Side-chain requirements of a minibinder against trypanosomatid prefoldin subunit 4

The starting design is an 89-residue minibinder that rests two helices and their connecting loop against prefoldin subunit 4 from Trypanosomatidae. Every structure and binding effect described here is computed, not measured.

Target sequence: MTTMVKKNDVPIDVTWEDQRNICVFSRLHRRAQTLNRRLKLLRDDIEKLDDASTEAMICDEVKYVFGEAFVDVECDQAVDLLDEEKQRIESEKEEVEAELKDLDVTLTELKAQLYAKFGSQIYLEEK

Starting binder sequence: SQAEKLMEKIFELFLWILKKKKELNVEIFYLFDQIMQIGMKYMNTGEYTLEDHKELEKLLNQLKEEMKKNYGEKFDEEKYNKMKKEVLQ

Folding the sequences together gives this model.
Amino acid sequence: MTTMVKKNDVPIDVTWEDQRNICVFSRLHRRAQTLNRRLKLLRDDIEKLDDASTEAMICDEVKYVFGEAFVDVECDQAVDLLDEEKQRIESEKEEVEAELKDLDVTLTELKAQLYAKFGSQIYLEEK
Amino acid sequence: SQAEKLMEKIFELFLWILKKKKELNVEIFYLFDQIMQIGMKYMNTGEYTLEDHKELEKLLNQLKEEMKKNYGEKFDEEKYNKMKKEVLQ
Repeated sequence: MTTMVKKNDVPIDVTWEDQRNICVFSRLHRRAQTLNRRLKLLRDDIEKLDDASTEAMICDEVKYVFGEAFVDVECDQAVDLLDEEKQRIESEKEEVEAELKDLDVTLTELKAQLYAKFGSQIYLEEK
Repeated sequence: SQAEKLMEKIFELFLWILKKKKELNVEIFYLFDQIMQIGMKYMNTGEYTLEDHKELEKLLNQLKEEMKKNYGEKFDEEKYNKMKKEVLQ
């Protein structure tokens, strides 16, 4: 860097690639936020299904939600239905977790590159 | 071309924002990405509709408000409005 320097006025040579990289970072950051919210909901649902399964094991009769209606089922059938639903949700959770890991790698790499060029001029952390 | 002129004005706005030497946050970058996507659509397809124009103006207004929130009284709203006008022409 051979440019003349004024206090707090040092120019950074900004390119079209820099604009693209910042935009890509923002896009991926937003997706990661969305996936994190999704993940929280999936974890909550799994916990609710575990609670419901426990209740079903100790009662005589369980009403199962079928669309907008309740259906009476045997308690052991209710446990089986809840376990099947839990399996589906756990599968989606694993897919979300995998994508988040890939995003974290990419976001960390872009963040390092952008901080290396722009320093304190940008803030790429969640608030 | 008109699409190239639009992209150049968007880039000039980007440079002006970075020149403020103030911390930029993800919300500003996200709004700018959406502005960029309208310009890229125009560049790639040649189509620029009234709906695209209205959305671009909406995004530029949202970006202005986010910039005002971040910069307070240091934000040069007159300069921003001039640059917004140039982008929308």

On binder helix 1, Met7, Phe11, Phe14, Leu15 and Leu18 cover a target patch formed by Val14, Thr15, Trp16, Gln19 and Ile22. In the binder loop, Leu24 makes a main-chain hydrogen bond with target Tyr123. Binder helix 2 follows the target helix from Gln19 to Arg30, with binder Glu27 and Asp33 forming salt bridges to target Arg30 and Arg27, respectively. Each step mutates the incumbent, the best design so far, and all mutations are in the binder.

Step 1. In mutant Met36Arg, predicted target binding is greatly enhanced. Met36, on helix 2, lies against target Gln19 and Cys23, and arginine keeps these contacts while also reaching target Arg20. Its long chain and polar tip may suit this partly polar surface, despite the like charge of nearby target Arg27 and the loss of the bond between binder Leu24 and target Tyr123. The variant becomes the incumbent.

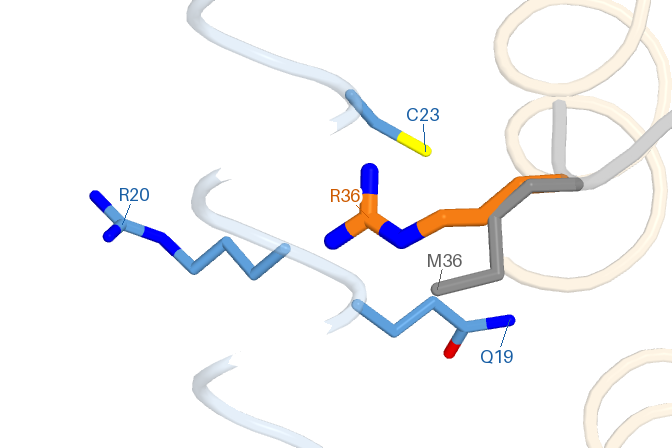
Met36Arg, with the old side chain in gray, the new one in orange, and target Gln19, Arg20 and Cys23 in blue. These views use one predicted model apiece and draw its polar contacts as dashes; the text goes by what most predictions agree on, which may be fewer bonds.

Step 2. For the Leu18Met/Asp33Val variant, predicted affinity relative to the incumbent falls sharply. Binder Leu18 ordinarily contacts target Val14, while binder Asp33 touches target Cys23 and pairs with target Arg27. The variant cannot be placed reliably, so its contacts are unknown. Removing the salt bridge is a plausible cause, but the methionine may also contribute. Neither mutation is kept.

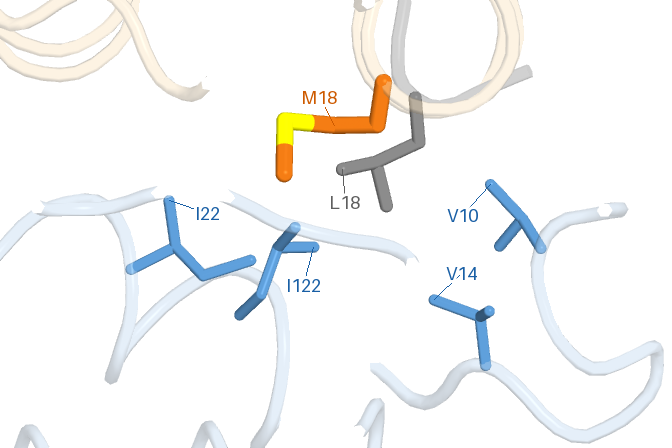
Leu18Met, superimposed on the earlier design's pose, with target Val10, Val14, Ile22 and Ile122.

Step 3. Introduced into the incumbent, Asp33Trp produces a large loss in computed binding. No dependable complex emerges, and the mutation is dropped. Tryptophan cannot reproduce the aspartate's salt bridge with target Arg27, and its bulk may be hard to accommodate beside target Cys23.

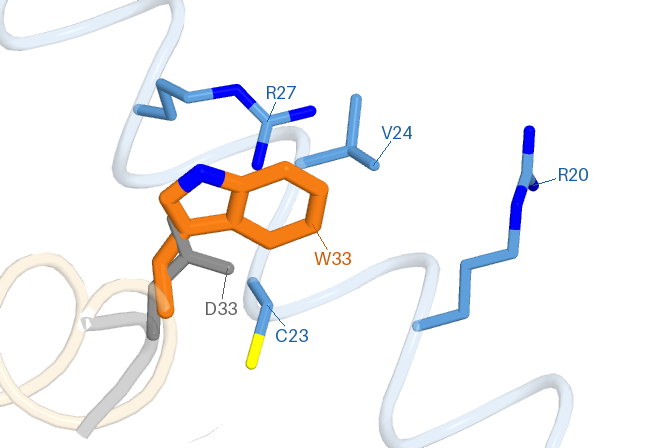
Asp33Trp, superimposed on the earlier design's pose, with target Arg20, Cys23, Val24 and Arg27.

Step 4. The Arg36Ile variant's affinity is expected to sink far below the incumbent's. Its position on the target is uncertain. A short, beta-branched side chain presumably cannot span target Gln19, Arg20 and Cys23 as arginine does, and like the earlier methionine it lacks a charged tip. Arg36 stays.

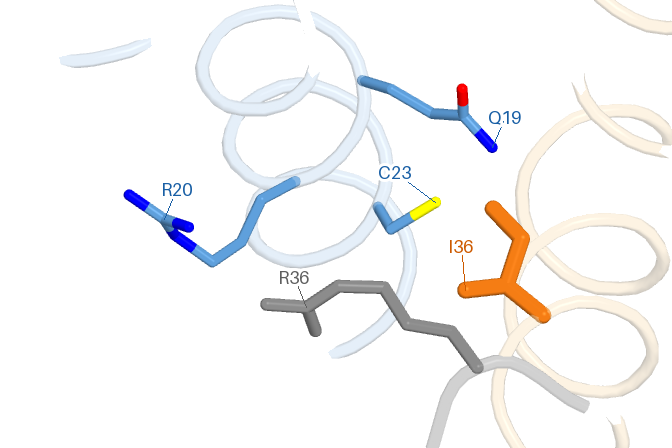
Arg36Ile beside target Gln19, Arg20 and Cys23.

Step 5. The Val26Met/Phe29Ile variant shows essentially unchanged binding in the prediction. On helix 2, Val26 meets only target His29, whereas methionine also reaches target Phe25, Ser26 and Leu124. Binder Ile29 retains the contact with target Ile22 and adds target Ser26. In the loop, Leu24 regains its bond to target Tyr123, but Glu23 comes against the like-charged target Glu125. Gains and costs may cancel, and the incumbent stands.

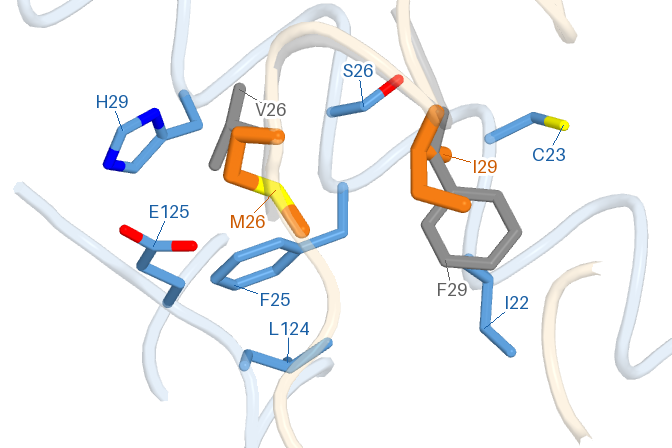
Val26Met/Phe29Ile among target Ile22, Phe25, Ser26, His29, Leu124 and Glu125.

Step 6. In mutant Glu23Gly/Val26Leu, modelled target binding is enhanced. Leucine extends the valine's contact with target His29 to target Phe25 and Leu124, a good chemical match for a nonpolar side chain. Loop position 23 has no persistent contact before or after, although glycine removes a charge and frees the backbone. Either mutation could be responsible, and both are carried forward.

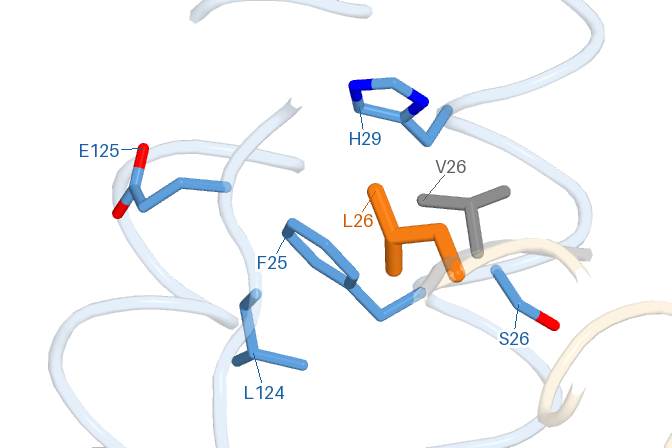
Val26Leu with target Phe25, Ser26, His29, Leu124 and Glu125.

Step 7. For the Lys19Gln variant, computed affinity stays level with the incumbent's. Lys19, on helix 1, has no stable target partner, and glutamine only grazes target Gln121, which binder Lys21 now releases. The position appears peripheral, and the mutation is not retained.

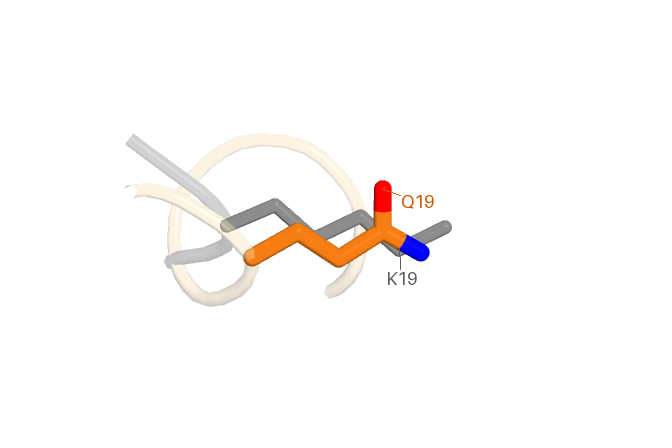
Lys19Gln, with no target residue near enough to be drawn.

Step 8. Introduced into the incumbent, Phe11Met/Asp33Leu produces a large loss in predicted binding. The ring of binder Phe11 spreads across target Val14, Thr15, Trp16 and Gln19, and binder Asp33 both touches and pairs with target Arg27. With ring and charge removed together, no reliable binding mode is found. The cost cannot be divided between the mutations, and both are discarded.

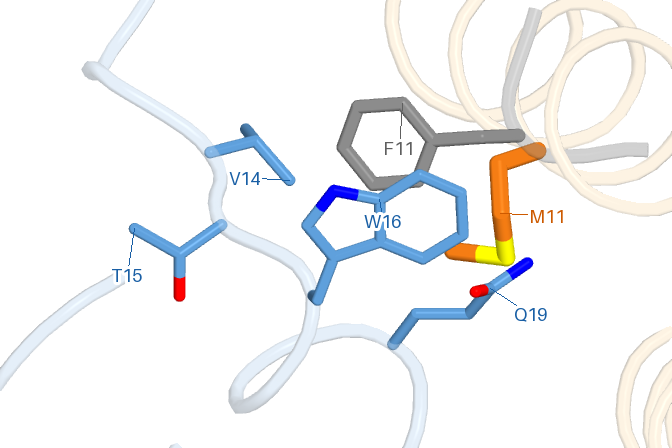
Phe11Met, superimposed on the earlier design's pose, with target Val14, Thr15, Trp16 and Gln19.

Step 9. The Leu24Phe/Leu26Asn variant's affinity is expected to drop far below the incumbent's. Phenylalanine at 24, like leucine, only brushes target Gln121 and Tyr123. Asparagine at 26 keeps target His29 but gives up target Phe25 and Leu124. Binder Phe29 also loses a backbone hydrogen bond to target Ser26, and binder Asp33 its packing against target Arg27. A polar amide facing a nonpolar patch is a likely liability, though it is not tested alone. The incumbent remains.

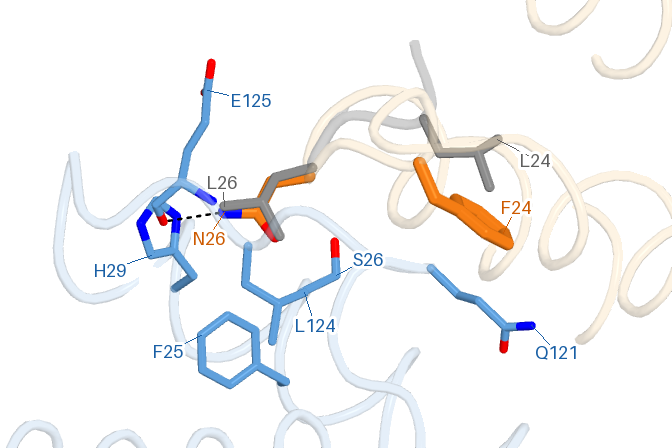
Leu24Phe/Leu26Asn with target Phe25, Ser26, His29, Gln121, Leu124 and Glu125.

Step 10. The Leu15Pro/Leu24Met variant shows greatly reduced binding in the model. Met24 turns the leucine's light contact into a main-chain hydrogen bond with target Tyr123, and binder Leu18 reaches target Phe118. However, Pro15 scarcely meets target Val14, binder Phe11 and Leu18 both leave that residue, and binder Lys21 leaves target Gln121. Proline lacks the amide hydrogen that a helix uses, so it may distort helix 1. The pair is rejected.

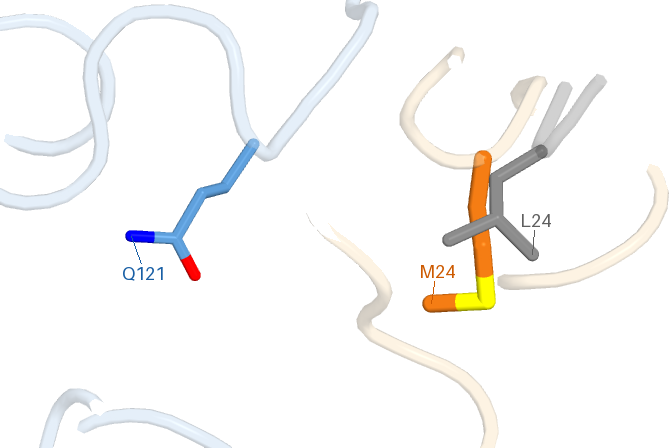
Leu24Met beside target Gln121.

Step 11. In mutant Tyr30Gln, predicted target binding is preserved. Tyr30, on helix 2, lies across target Ser26, Arg27 and Arg30, of which glutamine keeps only Ser26. Binder Glu27 loses its salt bridge, and binder Lys21 its contact with target Gln121. New contacts may compensate, as binder Leu18 makes a backbone hydrogen bond to target Gln121 and binder Leu24 meets target Ile122. The incumbent keeps its tyrosine.

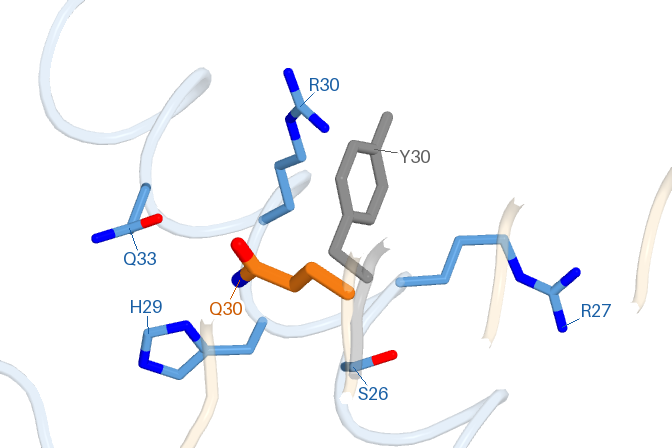
Tyr30Gln with target Ser26, Arg27, His29, Arg30 and Gln33.

Step 12. For the Leu15Lys/Lys21Tyr variant, predicted affinity relative to the incumbent rises. Lys15 maintains the leucine's contact with target Val14, presumably through its aliphatic stem, while Tyr21 touches target Gln121 more lightly than lysine does. These contacts do not explain the gain, which may be indirect. Binder Leu18 now engages target Ile22 and Phe118 and forms a backbone hydrogen bond to target Gln121, although binder Phe32 leaves target Gln19 and Cys23. Both mutations enter the incumbent.

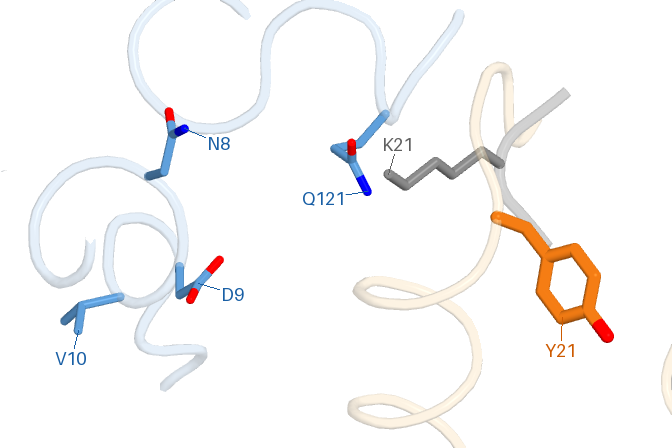
Lys21Tyr with target Asn8, Asp9, Val10 and Gln121.

Step 13. Introduced into the incumbent, Leu24Tyr produces a loss in modelled binding. Leu24 now has main-chain hydrogen bonds with target Gln121 and Tyr123, and tyrosine reduces these to glancing contacts. The bond from binder Gly23 to target Ser120 also disappears, as does the contact of binder Leu18 with target Ile22. The larger ring appears to disturb the loop's backbone pairing, so Leu24 stays.

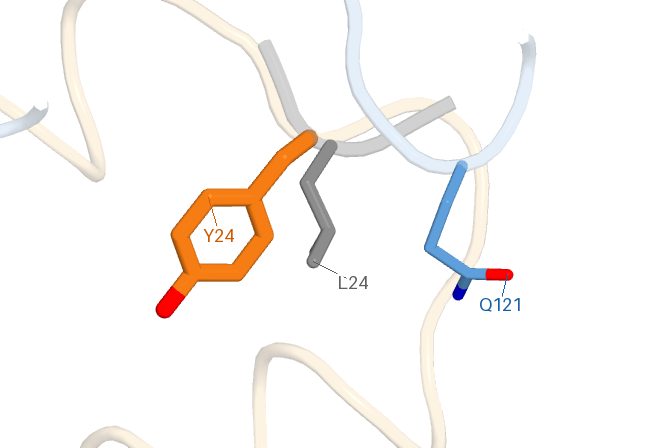
Leu24Tyr beside target Gln121.

Step 14. The Tyr21Thr/Glu27Asp variant's affinity is expected to sink below the incumbent's. Thr21 loses the tyrosine's faint contact with target Gln121, but the shorter Asp27 still pairs with target Arg30, and binder Phe32 regains target Gln19. These small shifts leave the decline unexplained. Neither mutation is kept.

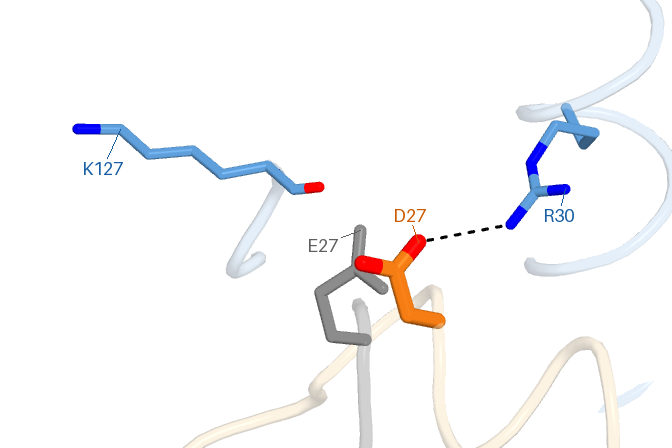
Glu27Asp with target Arg30 and Lys127.

Step 15. The Phe11Val/Leu26Gly variant shows much weaker predicted binding. Valine offers less surface than phenylalanine to the patch around target Trp16, and glycine removes the side chain that meets target Phe25, His29, Leu124 and Glu125. No trustworthy placement results, plausibly because both helices lose nonpolar packing at once. The variant is set aside.

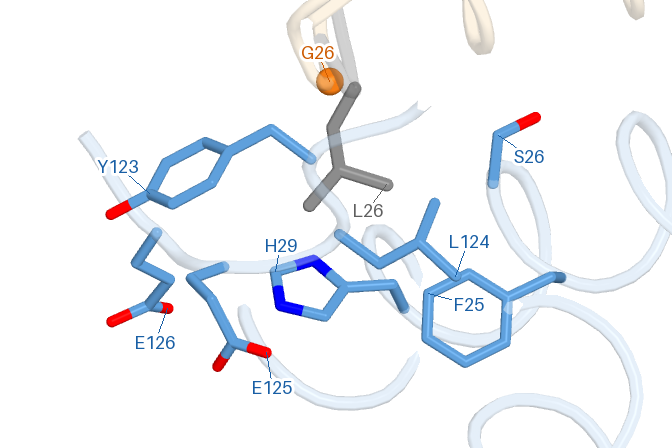
Leu26Gly, superimposed on the earlier design's pose, with target residues including Phe25, His29, Leu124 and Glu125.

Step 16. In mutant Ile10Lys/Tyr30Phe, computed target binding is preserved. Ile10, on helix 1, only skims target Gln19, and lysine makes no lasting contact. Phe30 covers target Ser26, Arg27 and Arg30 just as tyrosine does, suggesting that the hydroxyl adds little. The incumbent is unchanged.

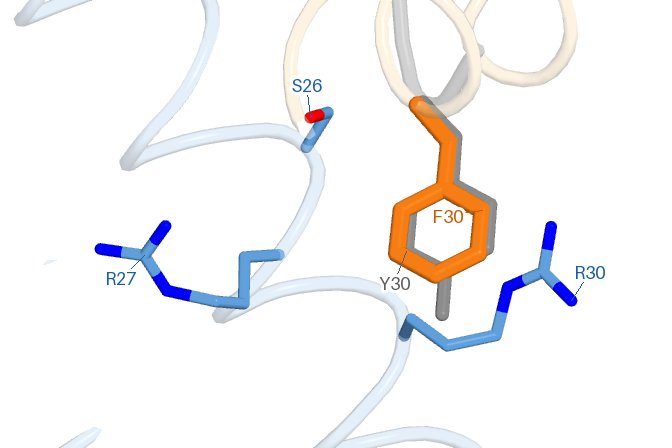
Tyr30Phe with target Ser26, Arg27 and Arg30.

Step 17. For the Met7Gly/Glu8Val variant, predicted affinity stays level with the incumbent's. Both original residues, early in helix 1, rest on target Trp16. Glycine nearly abandons that contact while valine maintains it, so this edge of the interface seems tolerant. The pair is not adopted.

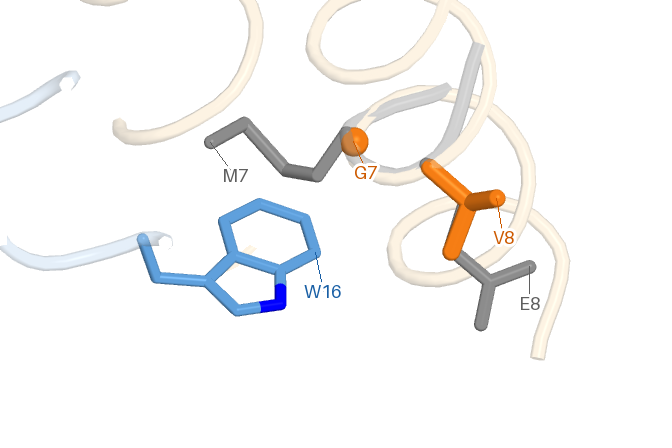
Met7Gly/Glu8Val beside target Trp16.

Step 18. Introduced into the incumbent, Lys19Asp produces no net change in modelled binding. Lys19 contacts target Val14 in this background, whereas aspartate merely grazes target Gln121, and binder Leu18 loses target Ile22. Tolerance of a charge reversal again suggests a peripheral position. The mutation is not carried forward.

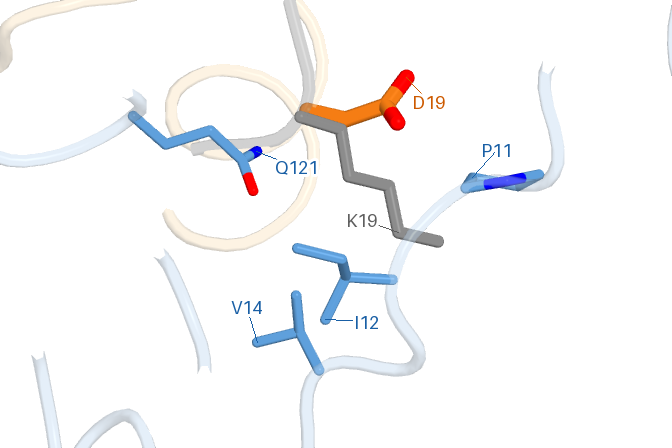
Lys19Asp with target Pro11, Ile12, Val14 and Gln121.

The best design of the series is Leu15Lys/Lys21Tyr/Glu23Gly/Val26Leu/Met36Arg. It is predicted to bind far better than the starting design, and its interface is modelled with confidence.

Final binder sequence: SQAEKLMEKIFELFKWILKKYKGLNLEIFYLFDQIRQIGMKYMNTGEYTLEDHKELEKLLNQLKEEMKKNYGEKFDEEKYNKMKKEVLQ

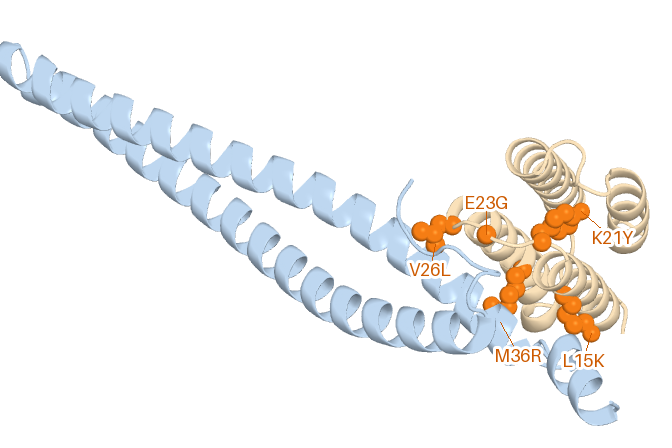
The whole final complex, with the target in pale blue, the binder in pale orange and side chains that differ from the start as orange spheres.

Against this target, the predictions favor nonpolar packing from both helices, with charged residues along helix 2. The clearest preferences are for arginine at binder position 36, spanning target Gln19, Arg20 and Cys23, and aspartate at 33, paired with target Arg27. Binder Glu27 supplies a further salt bridge, to target Arg30. Evidence from paired mutations supports an aromatic ring at 11, against target Trp16 and its neighbors, and a leucine-sized nonpolar residue at 26, against target Phe25, His29 and Leu124. Binder Phe14, Leu18 and Phe29 complete the packing around target Ile22.

The favored loop has Gly23 and Leu24, whose main chain pairs with target Ser120, Gln121 and Tyr123. Binder Lys15 and Tyr21 are favored together, while positions 7, 8, 10, 19 and 30 tolerate the replacements tried. The predictions argue against replacing Asp33 with a hydrophobic residue, shortening Arg36 to a nonpolar side chain, or putting an aromatic ring at 24. On the less direct evidence of paired mutations, they also disfavor losing the ring at 11, a polar or absent side chain at 26, and proline within helix 1.